# A helical minibinder against S-methyl-5-thioribose-1-phosphate isomerase

A tyrosine in a loop marked one end of the site on the target, S-methyl-5-thioribose-1-phosphate isomerase. From there the surface ran across helices that mixed hydrophobic and charged side chains. All structures and binding effects described here were computed, and none was measured.

Target sequence: MLSRLIKDIKTMDYQGANQIAIASLEYLKKTKLKDFEKVSKQLEAARPTAVVLHNCLEVIRKDKSINTINKLINQIKRARNQIGEKGSKLIKNNSKIMTHCHSGDALSIIKEVAKTKRIEVYATETEPKHQGIITAKELHALGIKVTVIEDPAAAYFMKDMDYVIVGCDAIRKEGVANKIGTYNLAILAKKFKKSFYMAGNTLKLDNRKKFEIEERPVKEVYAGKLKGIKVRNPAFDVTTYDLITRVITEKGVMTPANVKRLLR

Starting binder, 81 residues: GKAALIRHVKRLIRIATRSIKEVTKSLARHEKQLEAVEDAGDDPEREKALRLDVYTDQVELEALIERRASLRKKLAALRAS

Co-folded model of the target and the binder:
Amino acid sequence: MLSRLIKDIKTMDYQGANQIAIASLEYLKKTKLKDFEKVSKQLEAARPTAVVLHNCLEVIRKDKSINTINKLINQIKRARNQIGEKGSKLIKNNSKIMTHCHSGDALSIIKEVAKTKRIEVYATETEPKHQGIITAKELHALGIKVTVIEDPAAAYFMKDMDYVIVGCDAIRKEGVANKIGTYNLAILAKKFKKSFYMAGNTLKLDNRKKFEIEERPVKEVYAGKLKGIKVRNPAFDVTTYDLITRVITEKGVMTPANVKRLLR
Amino acid sequence: GKAALIRHVKRLIRIATRSIKEVTKSLARHEKQLEAVEDAGDDPEREKALRLDVYTDQVELEALIERRASLRKKLAALRAS
């Protein structure tokens, strides 16, 4: 039911952009695109920064069919595997990798490397919703050595890392948007001369003029009352291209210049 | 050698299979608990926690199933060479 899907998109704040898009596509397939324009507006309003969903809906708008939906779902799933395969070739044996939040695209690289190489992962807990815990549990279930750290501890451990691998939510002309804290990791990686890789499929390319950084409920920062004190809770930040070593997509391991050409 | 690698891959498949069984049980338990809390409708914080538990189990299960499929392909390739 649409109301349940909207509620889940709004309240399951730990879901990644690809999962939100696939859930929405499955709903549209199940209902055979009934009331598409109305439904698509409601879906986009539930998570305005979900560029994958926006791009999928625009593709469907041009060719409203179940076949188009199936192709998009398959594209998202195939892209994740291709990102893992291409990105894994960058990672040396016996490496320490720092990651942030929970990204299927970023984790596909880590999981692919682990099939043939010994690696160790440091997962930031990712305030305020702790998506890094989901990452740690997933990697642990696969037998991959993982350590959870608090976000501020990233600077303490960065000198011992070989790579930083994170996902992305939107690839834009001004930079790459991802979960709040990603920009800090990019700065730290630059300071310590570590490779900083961002993973994302090409449905995350965002040509929209406006980009709103979502403010989430302030009680996520602190559950109690802060009388007379403003609280801010931006969900995303933007990493500038001068801090990004490569963007790993299904089209390849791309320099910032090459990925920006895909934007137009 | 090749025989040692085959034994190693077989061991990893057994571990993945056991883990799949364990997570499948955990998922079923969490899904039953979530259904009960949803039906009662009186504990929104527990409902939220259980939704996260179900989601986390689903993420783990998917990863394990994919890993076992990959290991099975590797084993078949080793036996064919």

The binder's second helix lay along the site, with its Tyr55 against target Tyr14, Gln15 and Ile134 and hydrogen-bonded to Gln19. Each mutant was made from the best design so far and compared with it.

## Helix 2 across the site

E62F replaced a glutamate in binder helix 2 that formed a salt bridge with target Arg80. The mutation was expected to weaken binding and was dropped. The mutant could not be placed reliably on the target, so its contacts were unknown, but the starting interface may have depended on that charge pair.

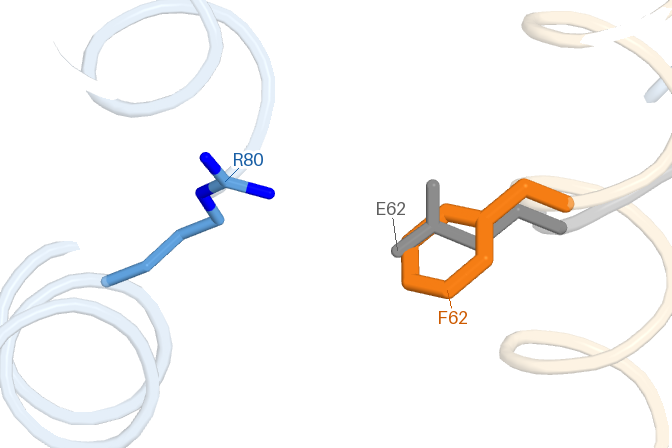
E62F beside target Arg80, with the old side chain in gray, the new one in orange and the target in blue. Dashes in these pictures mark polar contacts in a single prediction; the description keeps to bonds found in a majority of the models.

L52F changed a helix 2 leucine that rested on target Tyr14 and Ile134. Predicted affinity increased greatly, and the mutant became the best design so far. Phe52 kept both contacts and added target His130, suggesting that the broader ring covered these loops more fully. Elsewhere, binder Lys48 no longer lay near the like charge of target Lys129, binder Glu66 reached target Leu142, and binder Glu60 left target Lys137 and Ala141.

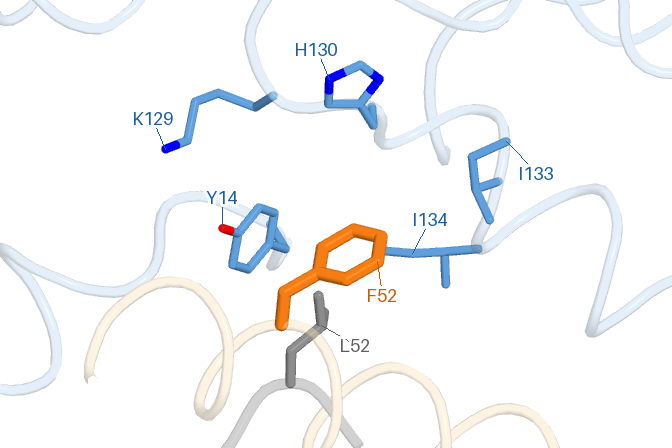
L52F with target Tyr14, Lys129, His130 and Ile134.

R67F replaced a helix 2 arginine that lay against target Leu142 and Gly143 and hydrogen-bonded to the Leu142 backbone. The thing to know about this mutation was that it strengthened the modelled interaction, and it was kept. Phe67 settled against target Lys111, Lys115 and Leu142, where the hydrocarbon stems of the lysines probably suited a ring.

The whole binder also shifted. Its Leu5, His8 and Leu12, in helix 1, reached target Thr116, Ala114 and Gly143 respectively, while its Phe52 and Val59 lost target His130 and His102. The gain may therefore have come partly from the new pose.

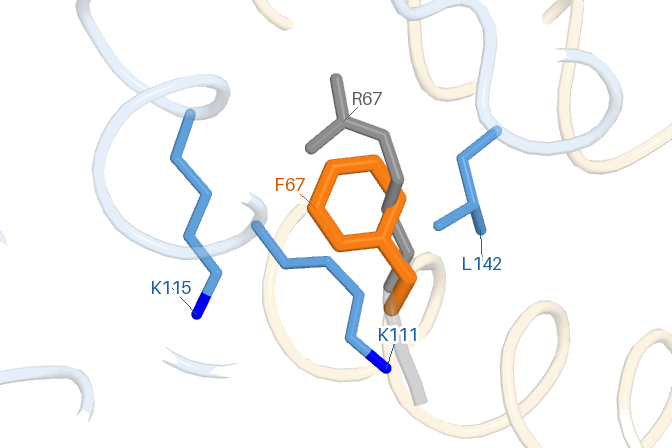
R67F with target Lys111, Lys115 and Leu142, the old binder laid onto the new pose.

R51M removed a helix 2 arginine that sat near another positive residue, target Arg4. With this mutation the binder was predicted to bind about as before, and its Arg51 stayed. Met51 touched target Met12, and the binder backbone at positions 51 and 52 hydrogen-bonded to target Tyr14. These apparently favorable changes did not explain the lack of a gain.

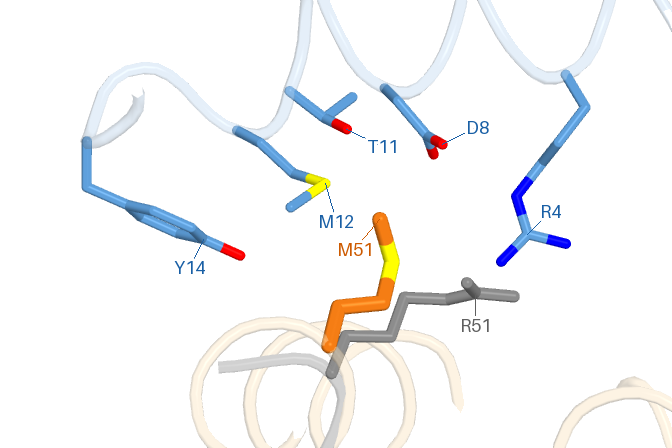
R51M with target Arg4, Met12 and Tyr14.

## Helix 1 and the patch around target Lys115

S19A changed a helix 1 serine that touched target Ala141 and hydrogen-bonded to its backbone. The mutation was expected to weaken binding, so the serine was retained. Ala19 only grazed that target residue, and binder Leu12 lost target Gly143. Alanine lacks serine's hydroxyl, which made the missing hydrogen bond the likely cause.

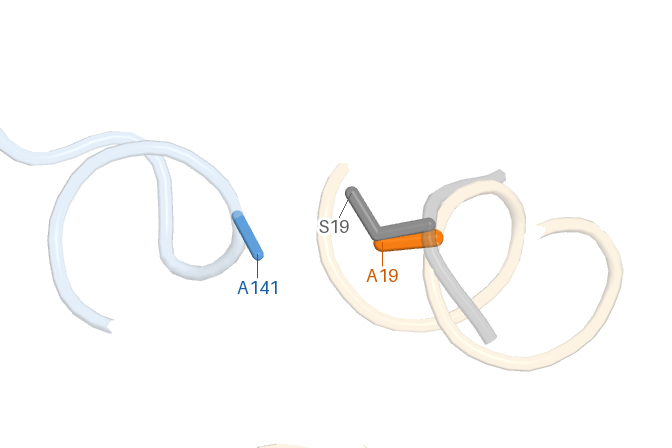
S19A beside target Ala141.

H8R+E60M altered both binder helices. His8 had touched target Thr116 and hydrogen-bonded to the backbone of target Ala114, while Glu60 had leaned on target Lys137. Computed affinity increased relative to the best design so far, and both mutations were carried forward.

Binder Arg8 kept the histidine's contacts and added a hydrogen bond to the backbone of target Lys117. Binder Met60 lay across target Lys137 and Glu138, and binder Thr56 gained target Ile134. Arginine can reach several backbone carbonyls, and methionine can sit beside a glutamate without repulsion. Either might have helped, but neither mutation was tested alone.

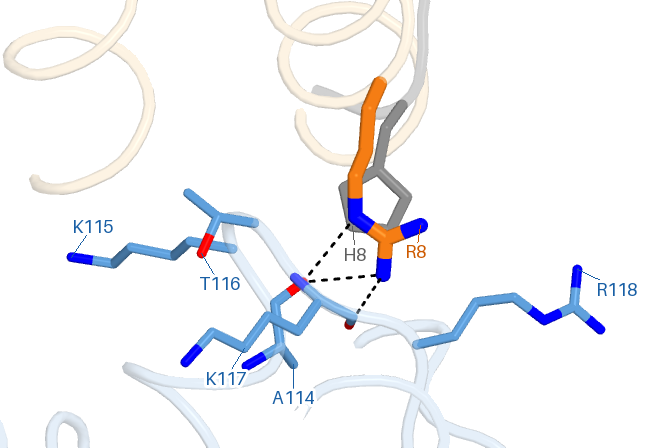
H8R with target Ala114, Thr116 and Lys117.

K74L replaced a helix 2 lysine lying against target Lys115. The main point about this mutation was that it left the predicted interaction essentially alone, and it was not kept. Leu74 touched the same residue, suggesting that either side chain supplied enough hydrocarbon for this contact.

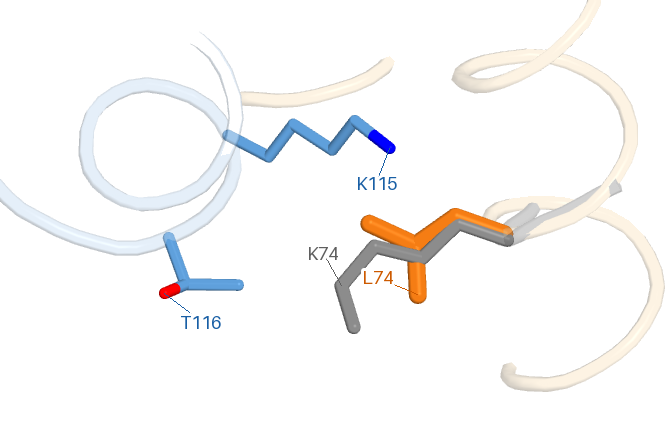
K74L with target Lys115 and Thr116.

## The tyrosine loop and the middle of the site

R51M was tried again in the updated binder, where Arg51 only brushed target Tyr14. The mutant was predicted to bind as before and was set aside. Met51 again reached target Met12, so in both backgrounds this extra hydrophobic contact seemed to be worth little.

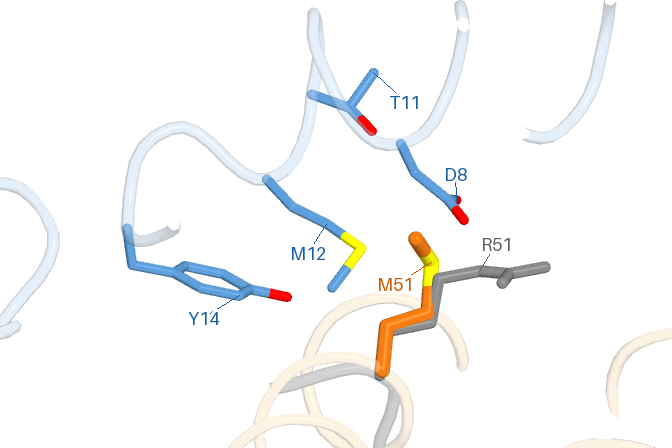
R51M with target Asp8, Thr11, Met12 and Tyr14.

A63Y+L64K changed neighbors in binder helix 2. Ala63 had sat against target Glu138, and Leu64 against target Ala141 and Leu142. The pair was expected to weaken binding greatly and was discarded. No dependable bound arrangement emerged. The tyrosine may have crowded a close approach, or the lysine may have put a charge against a hydrophobic patch, but the double mutant could not separate these effects.

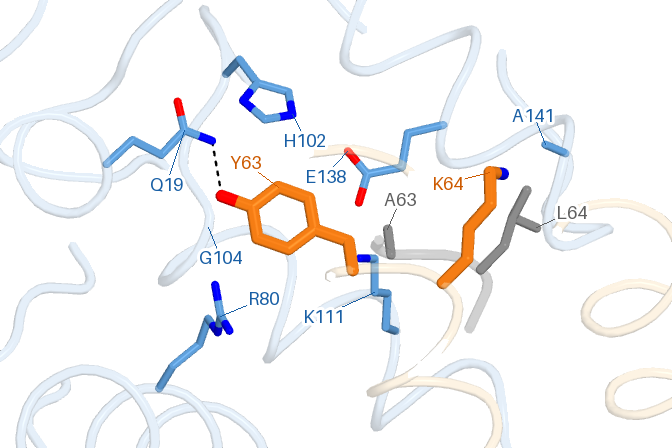
A63Y+L64K with target Arg80, His102, Lys111, Glu138 and Ala141.

F52R replaced the binder ring that rested on target Tyr14 and Ile134. Predicted affinity was roughly maintained, and Phe52 stayed. Arg52 lost Ile134 but still lay against Tyr14, made a backbone hydrogen bond to it, and hydrogen-bonded to the backbones of target Lys129 and His130. Polar contacts plausibly made up for the lost packing.

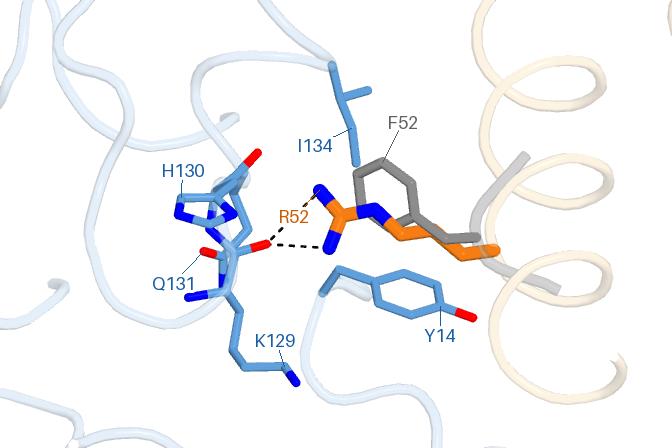
F52R with target Tyr14, Lys129, His130 and Ile134.

## The flanks at target Lys115 and Gly143

S70D changed a helix 2 serine that hydrogen-bonded to target Lys115. What mattered about this mutation was that it left the modelled interaction much as it was, so the serine remained. Asp70 formed a salt bridge with the same lysine. The cost of taking water away from charged groups may have offset the added attraction.

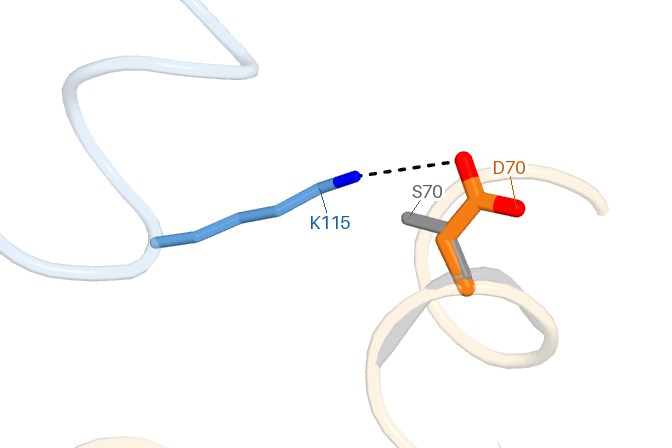
S70D beside target Lys115.

I15T put a smaller, polar residue in place of a helix 1 isoleucine that touched target Gly143. The binder was then predicted to bind about as readily as before, and the mutation was not adopted. Thr15 made only glancing contact with target Ala141, Leu142 and Gly143, implying that the isoleucine's packing had contributed little.

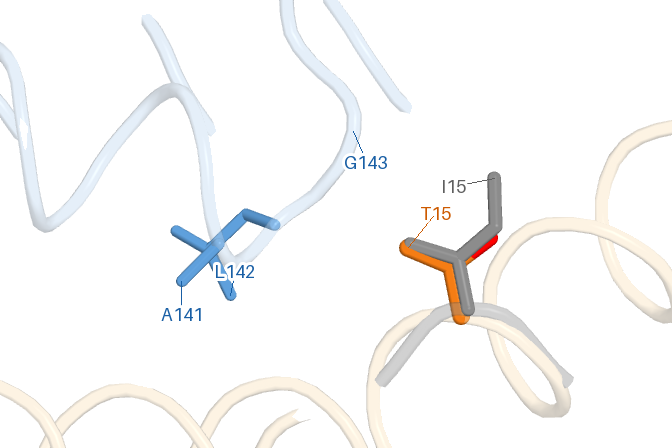
I15T with target Ala141, Leu142 and Gly143.

## The contact face of helix 2

A63W placed the largest side chain where binder Ala63 met target Glu138. It was expected to weaken binding greatly and was rejected. Yet Trp63 touched target Arg80, Gly104, Ser108, Lys111 and Glu138, hydrogen-bonding to the last, and binder Leu12 gained target Lys115. The contacts alone did not explain the loss. A bulky ring may have crowded this polar region or shielded its charges from water, which would also fit the earlier mutant containing Tyr63.

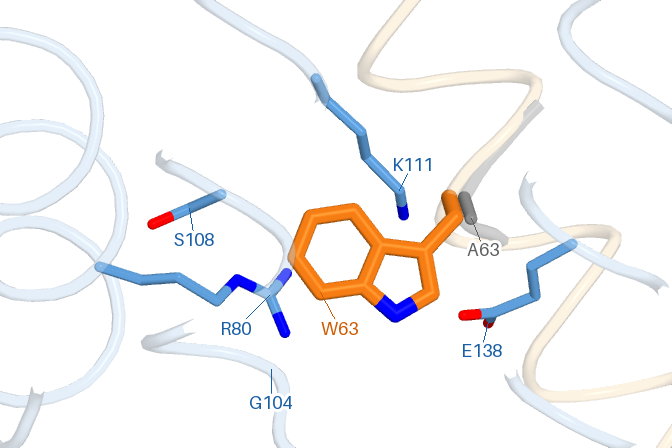
A63W with target Arg80, Gly104, Ser108, Lys111 and Glu138.

E62K reversed the charge of binder Glu62, which by now made only marginal contact with target Arg80. Computed affinity was about maintained, and the glutamate stayed. Lys62 found no lasting partner, while binder Leu12 gained target Lys115. Unlike E62F, this mutation had no salt bridge to break, which probably accounted for the different outcome.

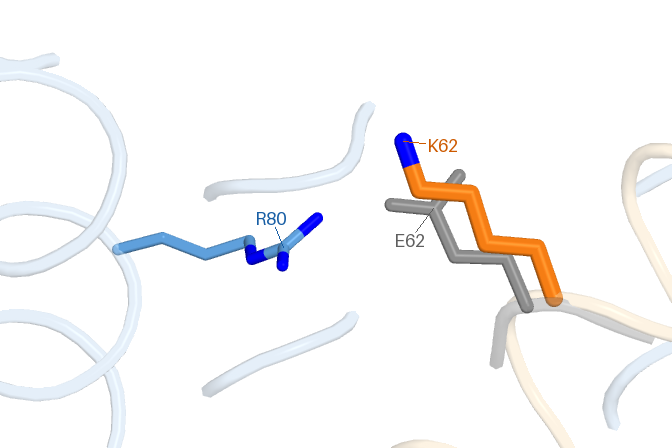
E62K beside target Arg80.

F52L restored the original leucine where binder Phe52 touched target Tyr14 and Ile134. The notable thing about this reversal was that it left the predicted interaction nearly unchanged, and Phe52 was retained. Leu52 touched only Tyr14, and binder Thr56 lost target Ile134. The ring's early advantage had apparently faded, perhaps because its contact with target His130 had gone when the pose shifted and helix 1 now shared the load.

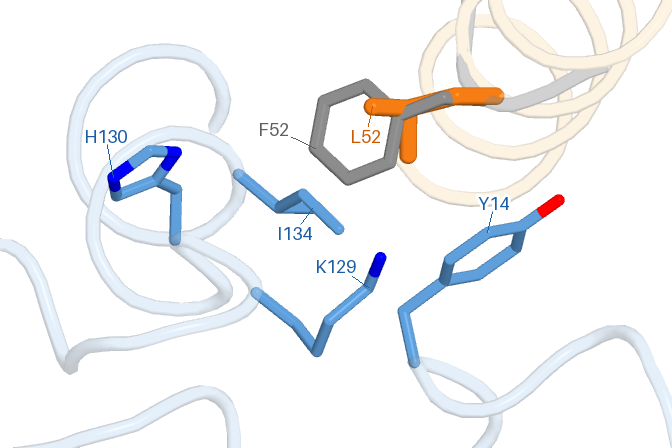
F52L with target Tyr14, Lys129, His130 and Ile134.

L64A shortened the helix 2 leucine that lay on target Ala141 and Leu142. The binder was now predicted to bind more readily, and the mutation was kept. Ala64 scarcely reached Leu142, but binder Thr56 gained target Lys137, and binder Val59 gained target His102 and Ile134, although binder Met60 lost target Glu138. Removing bulk probably let the neighboring turns of the helix seat more closely.

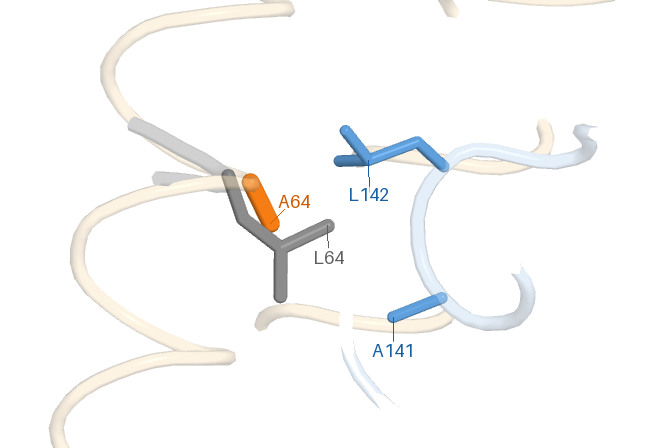
L64A with target Ala141 and Leu142.

## The whole interface

The best design overall carried H8R+L52F+E60M+L64A+R67F. It was predicted to bind far better than the starting binder, and its interface was modelled with confidence.

Final sequence: GKAALIRRVKRLIRIATRSIKEVTKSLARHEKQLEAVEDAGDDPEREKALRFDVYTDQVMLEAAIEFRASLRKKLAALRAS

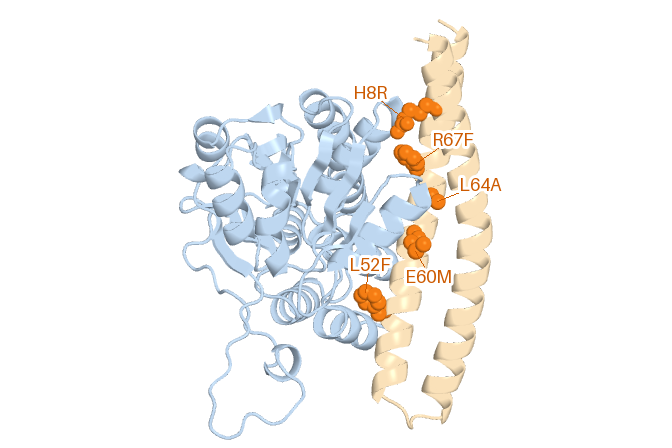
The final complex, with the target in pale blue, the binder in pale orange and the side chains that differ from the start as orange spheres.

The predictions favored a binder whose second helix presented a largely hydrophobic face. At one end, binder Phe52, Tyr55, Thr56 and Val59 covered the area around target Tyr14 and Ile134, though only position 52 was varied, and it accepted leucine or arginine in the later pose. At the other end, binder position 67 favored phenylalanine over arginine, with the ring against target Lys111, Lys115 and Leu142. Between them, alanine was preferred at binder positions 63 and 64, and binder Glu66, never mutated, paired with target Arg80.

On helix 1, the predictions favored side chains that hydrogen-bonded to the target backbone: Ser19 to target Ala141, and Arg8 to target Ala114 and Lys117, although Arg8 was only assessed together with binder Met60. The substitutions tried at binder positions 15, 51, 70 and 74 offered no predicted gain. The changes to avoid were a large ring at binder position 63, loss of the Ser19 hydroxyl, and replacement of Glu62 by phenylalanine while it still formed a salt bridge.